# Mutating a minibinder against a Eubacterium capsid cement protein

The target is a capsid cement protein from Eubacterium, or possibly one domain of it.

Target sequence: MAKIGISINQSPVVVGVSAADIADGRMKGVKFDTSGKIVICSTAGEAAAGILIVQGDKDVKAGEEVTVQIKDIGYAKAGAAIKAGDLVAVDADGTFKTAAASQFIVGMAVTEAKAAGSVFQIQLIKGGYVPGASA

Starting minibinder sequence: GLTLRAIRRAAEFFRRRFAGDFKEKDPELRRWYIERAVDMMAAYLERKLFNEGGEVDPRHLQRFIERNFGMSERDARRAAREVIRAVEYYASQ

Here is the predicted structure of the unmutated complex.
Amino acid sequence: MAKIGISINQSPVVVGVSAADIADGRMKGVKFDTSGKIVICSTAGEAAAGILIVQGDKDVKAGEEVTVQIKDIGYAKAGAAIKAGDLVAVDADGTFKTAAASQFIVGMAVTEAKAAGSVFQIQLIKGGYVPGASA
Amino acid sequence: GLTLRAIRRAAEFFRRRFAGDFKEKDPELRRWYIERAVDMMAAYLERKLFNEGGEVDPRHLQRFIERNFGMSERDARRAAREVIRAVEYYASQ
């Protein structure tokens, strides 16, 4: 019997199959679609499974295997300035920003990001949702 | 036989032999990719060898190496073949 998406040693990474062509996906948040394939997060504050770990100068093609970091400390691409210690969520382009009300907490910033496009260290937490403003 | 230890040994061989060819330019990120390399390669090999019928296609492994470690096509092709042989070697131990 085969197990999908998890290494036996509870590795901080898993390999998945990309559902679509991905341009500029490095260190953005990803989720699994209903077929279990990898997609870049596209809705601000949605639940993410982890962070895409790709290298190289070429886009990922649909059907290719990619590495996703699912726990521990990794690197993430910011979509705005982030302070160390902030709880962070994905934005609509899959980059990360400080989590707002009702957003899924992907992790906590270990280092700051000074601006959009900056890469920062993140401790992946998957801490549930920030309460809503009226809670 | 083929075991999790053999897979890990082959992934360690990959890092030892080919980490110098990773193309990341940022020194901090380069070190991080090198440190993560065993986990990334082991995750790929486990998926292919246990989840998908027990063989590694050298061309698919080459593409994985190119995408996930940034190695050139030539270096990734060589690495793919040597990793497959490392799996066979450690599985025979």

All structures and binding outcomes described here come from computation, and none has been measured.

## Helix 2 beside target Y75

The first mutant, E28->Y, is predicted to bind more weakly than the starting design. In helix 2 of the binder, E28 lies against the target's Y75 and forms a hydrogen bond with it. The new tyrosine hardly reaches that residue, and binder Y33 also loses its packing with target M27. An aromatic ring might seem a natural partner for Y75, but the flexible glutamate appears to meet it more easily. The starting sequence remains the working design.

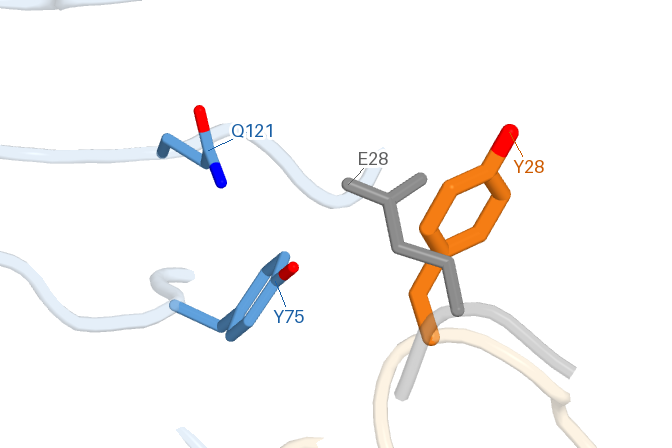
Binder mutation E28->Y with target Y75 and Q121, showing the old side chain in gray, the new one in orange and the target residues in blue. Here and below, any dashes link polar atoms that lie close in one sampled model; only those that persist from model to model count as bonds in the text.

## Helix 3 near target E64 and Q55

With R63->S, the modelled interface improves. This binder arginine in helix 3 forms a salt bridge with target E64, which the short serine only grazes. Meanwhile, the backbones of binder K23 and E24 gain hydrogen bonds to target Q55, and binder L29 settles against target V119. An exposed salt bridge often contributes little because water competes for both charges, so the benefit may come from a small adjustment of the whole binder. S63 enters the working design.

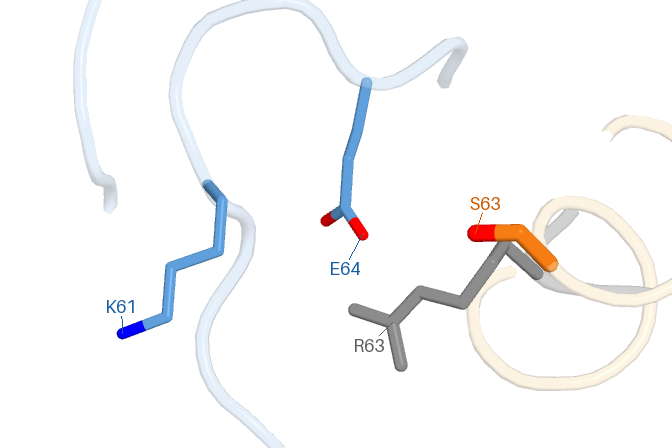
Binder mutation R63->S with target K61 and E64.

F69->H is predicted to bind more tightly than the working design. The binder's phenylalanine, also in helix 3, makes little contact with target Q55. With histidine here, the backbones of binder residues 68 and 69 both hydrogen-bond to Q55, while K23 and E24 give up their bonds to it. Binder R67 also gains packing with target K58. Because the new bonds use the backbone, the smaller, more polar ring probably helps by letting this part of the helix sit against Q55. H69 is carried forward.

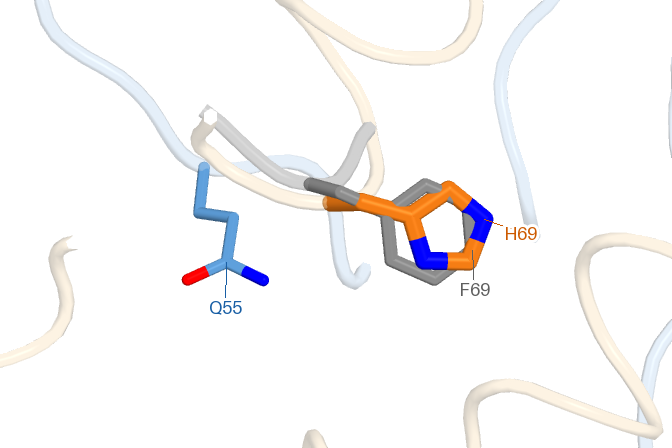
Binder mutation F69->H with target Q55.

Restoring the arginine through S63->R is predicted to be neutral. With H69 present, R63 does not recover its salt bridge and, like serine, only skims target E64. The earlier advantage of serine therefore seems to depend on the surrounding sequence. The working design keeps S63.

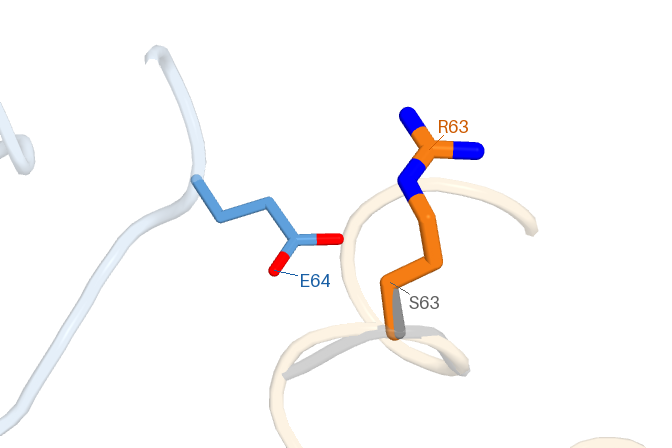
Binder mutation S63->R with target E64.

## Across helices 2 and 3

The next mutant combines R36->M, E52->H and N68->S, and it is predicted to bind far worse. In the working design's helix 2, R36 rests on target P12 and V13, and E52 lies near the similarly charged target E65. In helix 3, binder N68 hydrogen-bonds to target T67 and to the backbone of E65 and T67, while its own backbone bonds to Q55.

The mutant has no reliably placed binding mode, so its new contacts cannot be described. Shortening N68 or removing the charge of R36 could plausibly outweigh any relief of repulsion at E52, but the three effects cannot be separated. None of the mutations is kept.

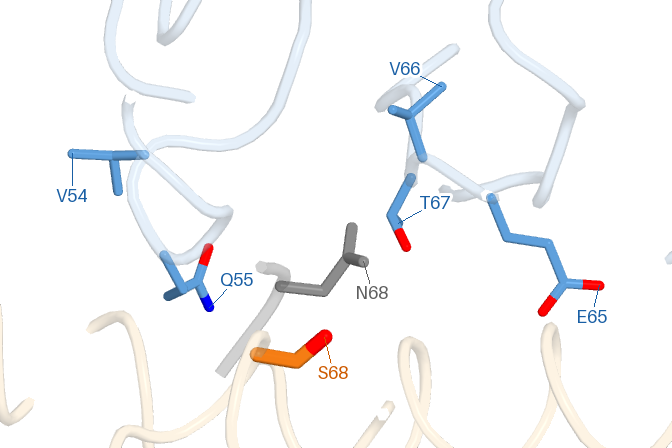
N68->S, one of the three binder mutations, with target V54, Q55, E65, V66 and T67.

L29->Y makes the modelled interface deteriorate sharply. The binder's leucine in helix 2 packs against target Y75, and the tyrosine retains that contact while extending to V119. However, binder Y33, one turn along the helix, loses both its packing with target M27 and its hydrogen bond to the backbone of target I53. The larger ring may displace this stretch of helix, at a cost that new contacts elsewhere do not repay. L29 stays.

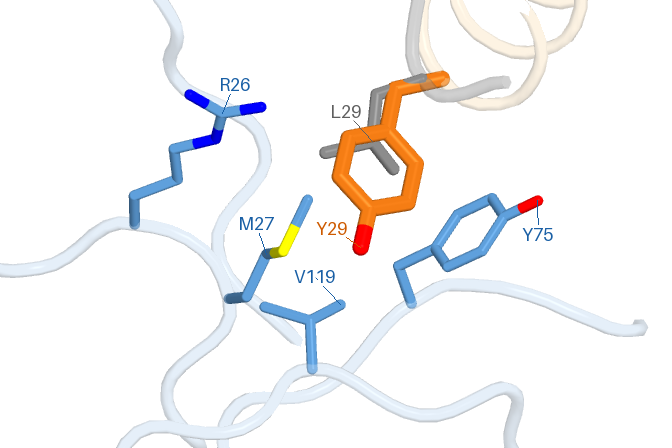
Binder mutation L29->Y with target R26, M27, Y75 and V119.

For S63->H, predicted binding is essentially unchanged. Histidine has as little contact with target E64 as serine does. With three quite different side chains performing alike alongside H69, binder position 63 looks like a tolerant site at the rim of the interface. Serine is retained.

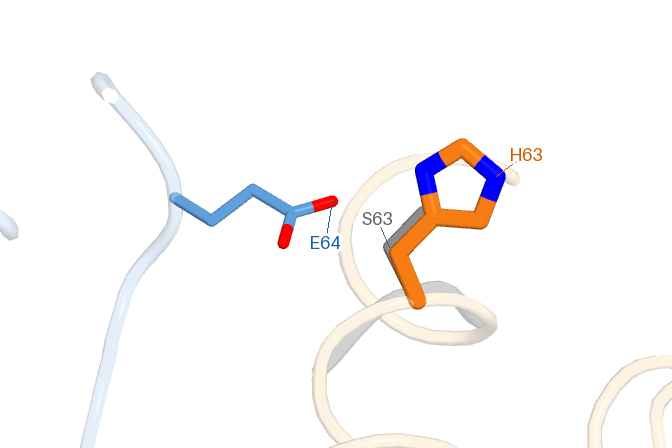
Binder mutation S63->H with target E64.

## Helix 2 and the loop before it

The D39->F mutant is predicted to bind much more weakly. Binder D39, in the middle of helix 2, sits against P12 in a target loop. Phenylalanine covers both P12 and S11, and binder R36 trades its packing on target V13 for hydrogen bonds to target Q69 and the backbone of I73. Binder Y33 again loses its contact with target M27 and its bond to the backbone of I53. Although aromatic rings often stack well on proline, this site may be poorly suited to a bulky, nonpolar group. The working design keeps D39.

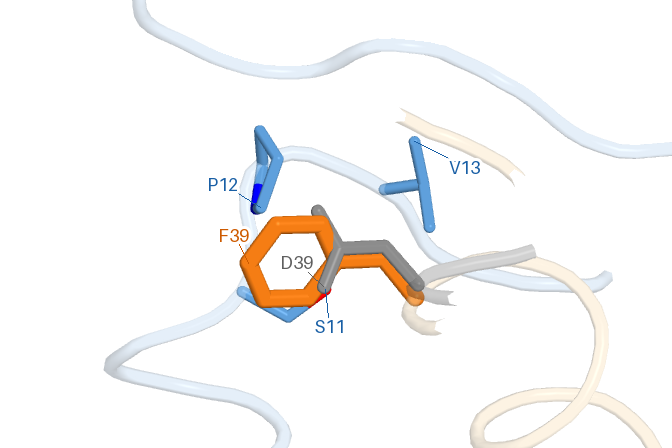
Binder mutation D39->F with target S11, P12 and V13.

E46->Q is predicted to be neither beneficial nor deleterious. Further along helix 2, binder E46 lies against target S7 and hydrogen-bonds to its backbone. Glutamine, similar in size but uncharged, only brushes target I6 and S7, and binder R67 loses its packing with target K58. These peripheral contacts appear to contribute little. The mutation is not adopted.

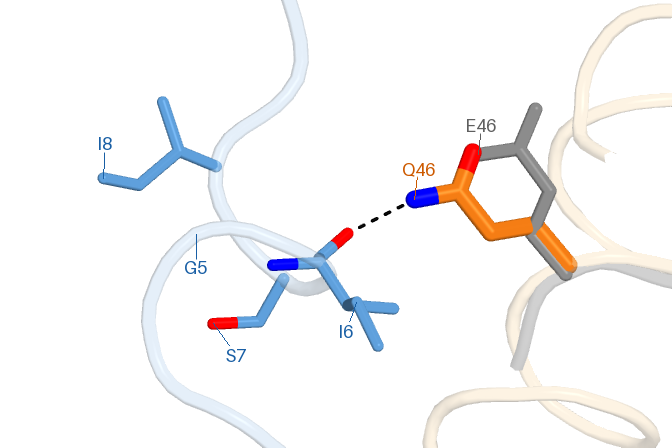
Binder mutation E46->Q with target G5, I6, S7 and I8.

Together, K23->E, W32->F and N51->I are predicted to be beneficial. Binder K23, in the loop before helix 2, has only a marginal contact with target D57, and the glutamate has no persistent partner. Near the far end of the helix, binder N51 hydrogen-bonds to the backbone of target I4, whereas isoleucine makes no lasting contact.

Between them, binder W32 packs against target I53, G74 and Y75. The smaller phenylalanine keeps I53 and Y75 and exchanges G74 for M27 and Q69. Binder R36 also leaves target V13 and hydrogen-bonds to Q69 and the backbone of I73. A closer fit of F32 in this largely hydrophobic patch is a plausible explanation, but the other two mutations could contribute, for example through the binder's own fold. All three join the working design.

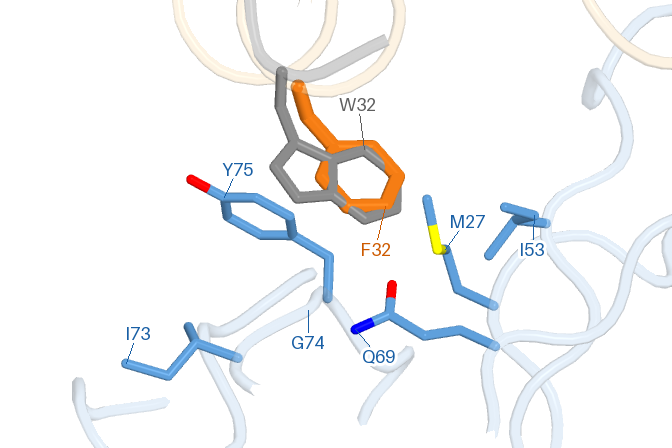
W32->F, one of the three binder mutations, with target M27, I53, Q69, I73, G74 and Y75.

D39->L is predicted to be strongly deleterious. Leucine rests on target P12 just as aspartate does, so the local contact does not account for the result. Further away, binder F32 shifts from target M27 and I53 toward G74, and binder Y33 loses its bond to the backbone of I53 while gaining one to target R26. As with phenylalanine, a nonpolar residue at position 39 seems to change how helix 2 sits. The aspartate remains.

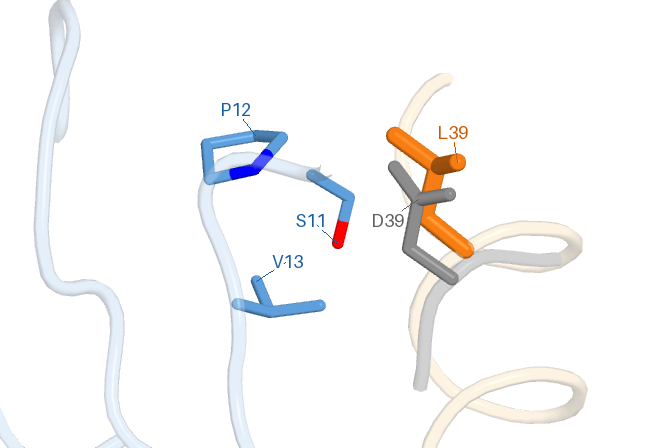
Binder mutation D39->L with target S11, P12 and V13.

R47->H is predicted to bind far more weakly than the working design. Binder R47 in helix 2 meets a target strand at V15, packing against that residue and hydrogen-bonding to its backbone. Histidine preserves the packing but loses the bond, probably because it lacks the reach of arginine. Binder F32 and Y33 also shift as they do in the preceding mutant, so that rearrangement may be a general response to a disturbed interface. R47 is kept.

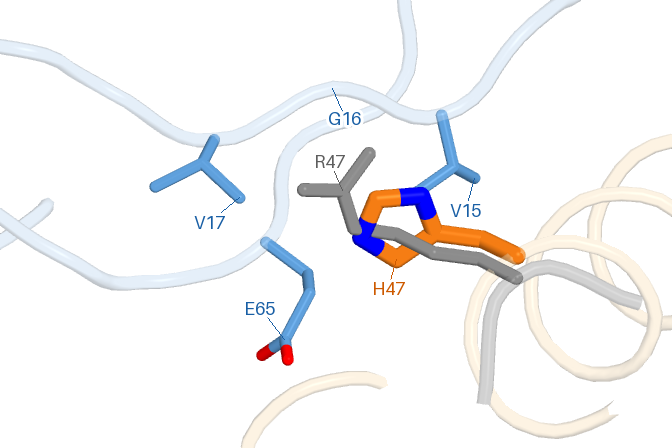
Binder mutation R47->H with target V15, G16, V17 and E65.

With D39->N the binder is predicted to bind worse, though the loss is smaller than with phenylalanine or leucine. Asparagine contacts target S11 as well as P12, while binder F32 again leaves target M27 and I53 and binder Y33 loses its bond to the I53 backbone. Since asparagine has nearly the shape of aspartate, the series suggests that small size and polarity help and that the negative charge matters too. No charged target partner is in contact to explain this last preference. D39 stays in the working design.

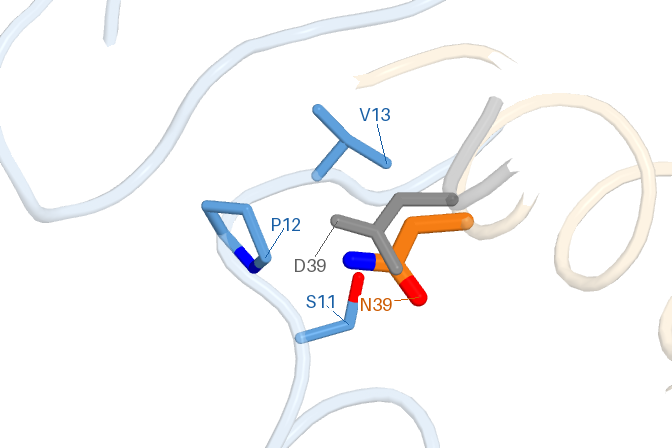
Binder mutation D39->N with target S11, P12 and V13.

The modelled interface deteriorates with F32->M. Methionine at this binder position still packs against target I53 and Y75 but misses M27 and Q69. The hydrogen bonds from binder Y33 to the target's I53 backbone and from binder R36 to target Q69 also disappear. Hydrophobicity alone seems insufficient, and a flat, rigid ring probably fills the patch better than a flexible chain. F32 is retained.

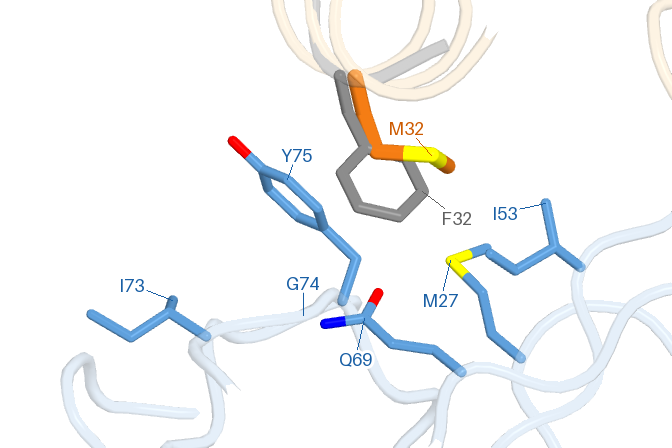
Binder mutation F32->M with target M27, I53, Q69, I73, G74 and Y75.

## Around target T67

N68->R is predicted to bind much worse. The binder's asparagine in helix 3 ties together target Q55, E65 and T67 through hydrogen bonds. Arginine keeps a bond to the E65 backbone and adds one to the backbone of target D59, along with a salt bridge to target E64, but it loses Q55 and T67. Binder F32 also slips off target M27 and I53. The long side chain appears to overshoot a site where a short amide fits, and the salt bridge does not compensate. N68 remains.

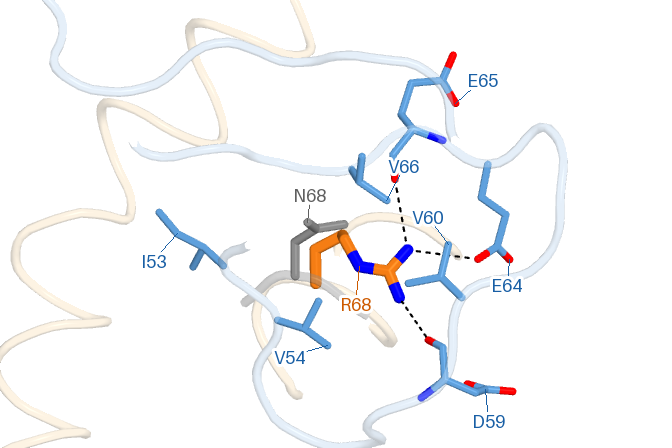
Binder mutation N68->R with target I53, V54, D59, V60, E64, E65 and V66.

For M40->G, the prediction is much weaker binding. Binder M40 extends from helix 2 to pack against target I53 and T67. Glycine has no side chain and makes only glancing contact with target V13, V15 and T67, and binder F32 loses its hold on target M27 and I53. The mutation probably leaves a cavity in the middle of the interface, and glycine also tends to destabilize helices. The working design keeps M40.

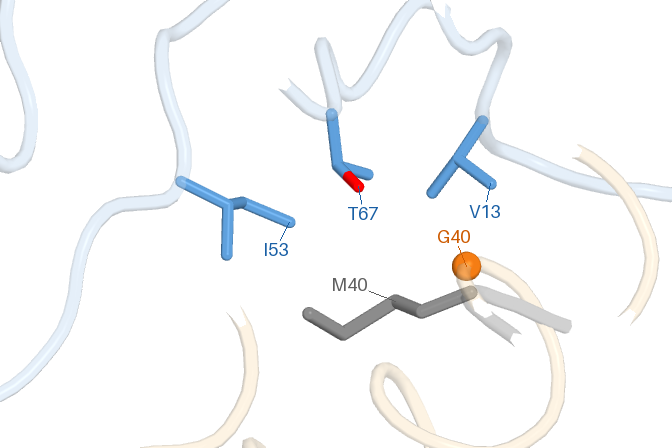
Binder mutation M40->G with target V13, I53 and T67.

## The whole interface

The best design overall carries K23->E, W32->F, N51->I, R63->S and F69->H. It is predicted to bind far more tightly than the starting design, and its interface is modelled with confidence.

Final sequence: GLTLRAIRRAAEFFRRRFAGDFEEKDPELRRFYIERAVDMMAAYLERKLFIEGGEVDPRHLQSFIERNHGMSERDARRAAREVIRAVEYYASQ

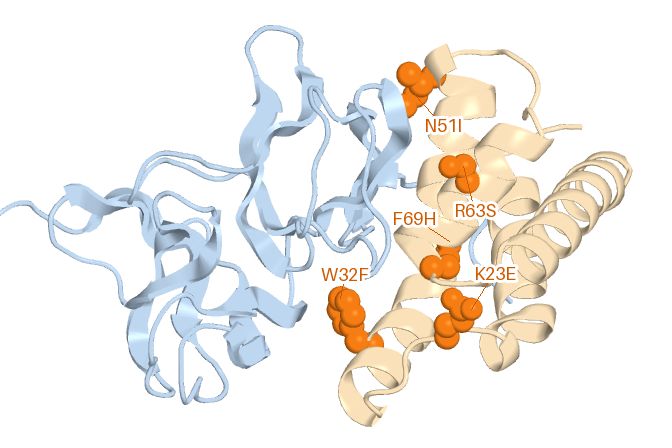
The final complex, with the target in pale blue, the binder in pale orange and the side chains that differ from the start as orange spheres.

## What this target wants from a binder

The predictions favor a binder whose helix 2 fits closely over target M27, I53, T67 and Y75. That means leucine rather than tyrosine at binder position 29, an aromatic ring at 32, and a substantial hydrophobic side chain such as methionine at 40. Binder Y33 is not mutated here, but many of the mutants predicted to bind worse lose its hydrogen bond to the target's I53 backbone.

Around this core, the predictions favor polar side chains of the appropriate length: binder E28 at target Y75, D39 beside P12, R47 reaching the backbone of V15, and N68 bonding to T67 and the backbone of E65. Histidine is preferred to phenylalanine at binder position 69, next to target Q55. Binder positions 46 and, with H69 present, 63 tolerate the replacements tried, while the separate value of E23 and I51 is unresolved.

The predictions argue against tyrosine at binder positions 28 and 29, nonpolar bulk or loss of charge at 39, glycine at 40, and giving up the hydrogen bonds of R47 or N68. On this target, an added contact or salt bridge is not in itself a sign of better predicted binding, especially when it comes at the expense of the fit around I53 and T67.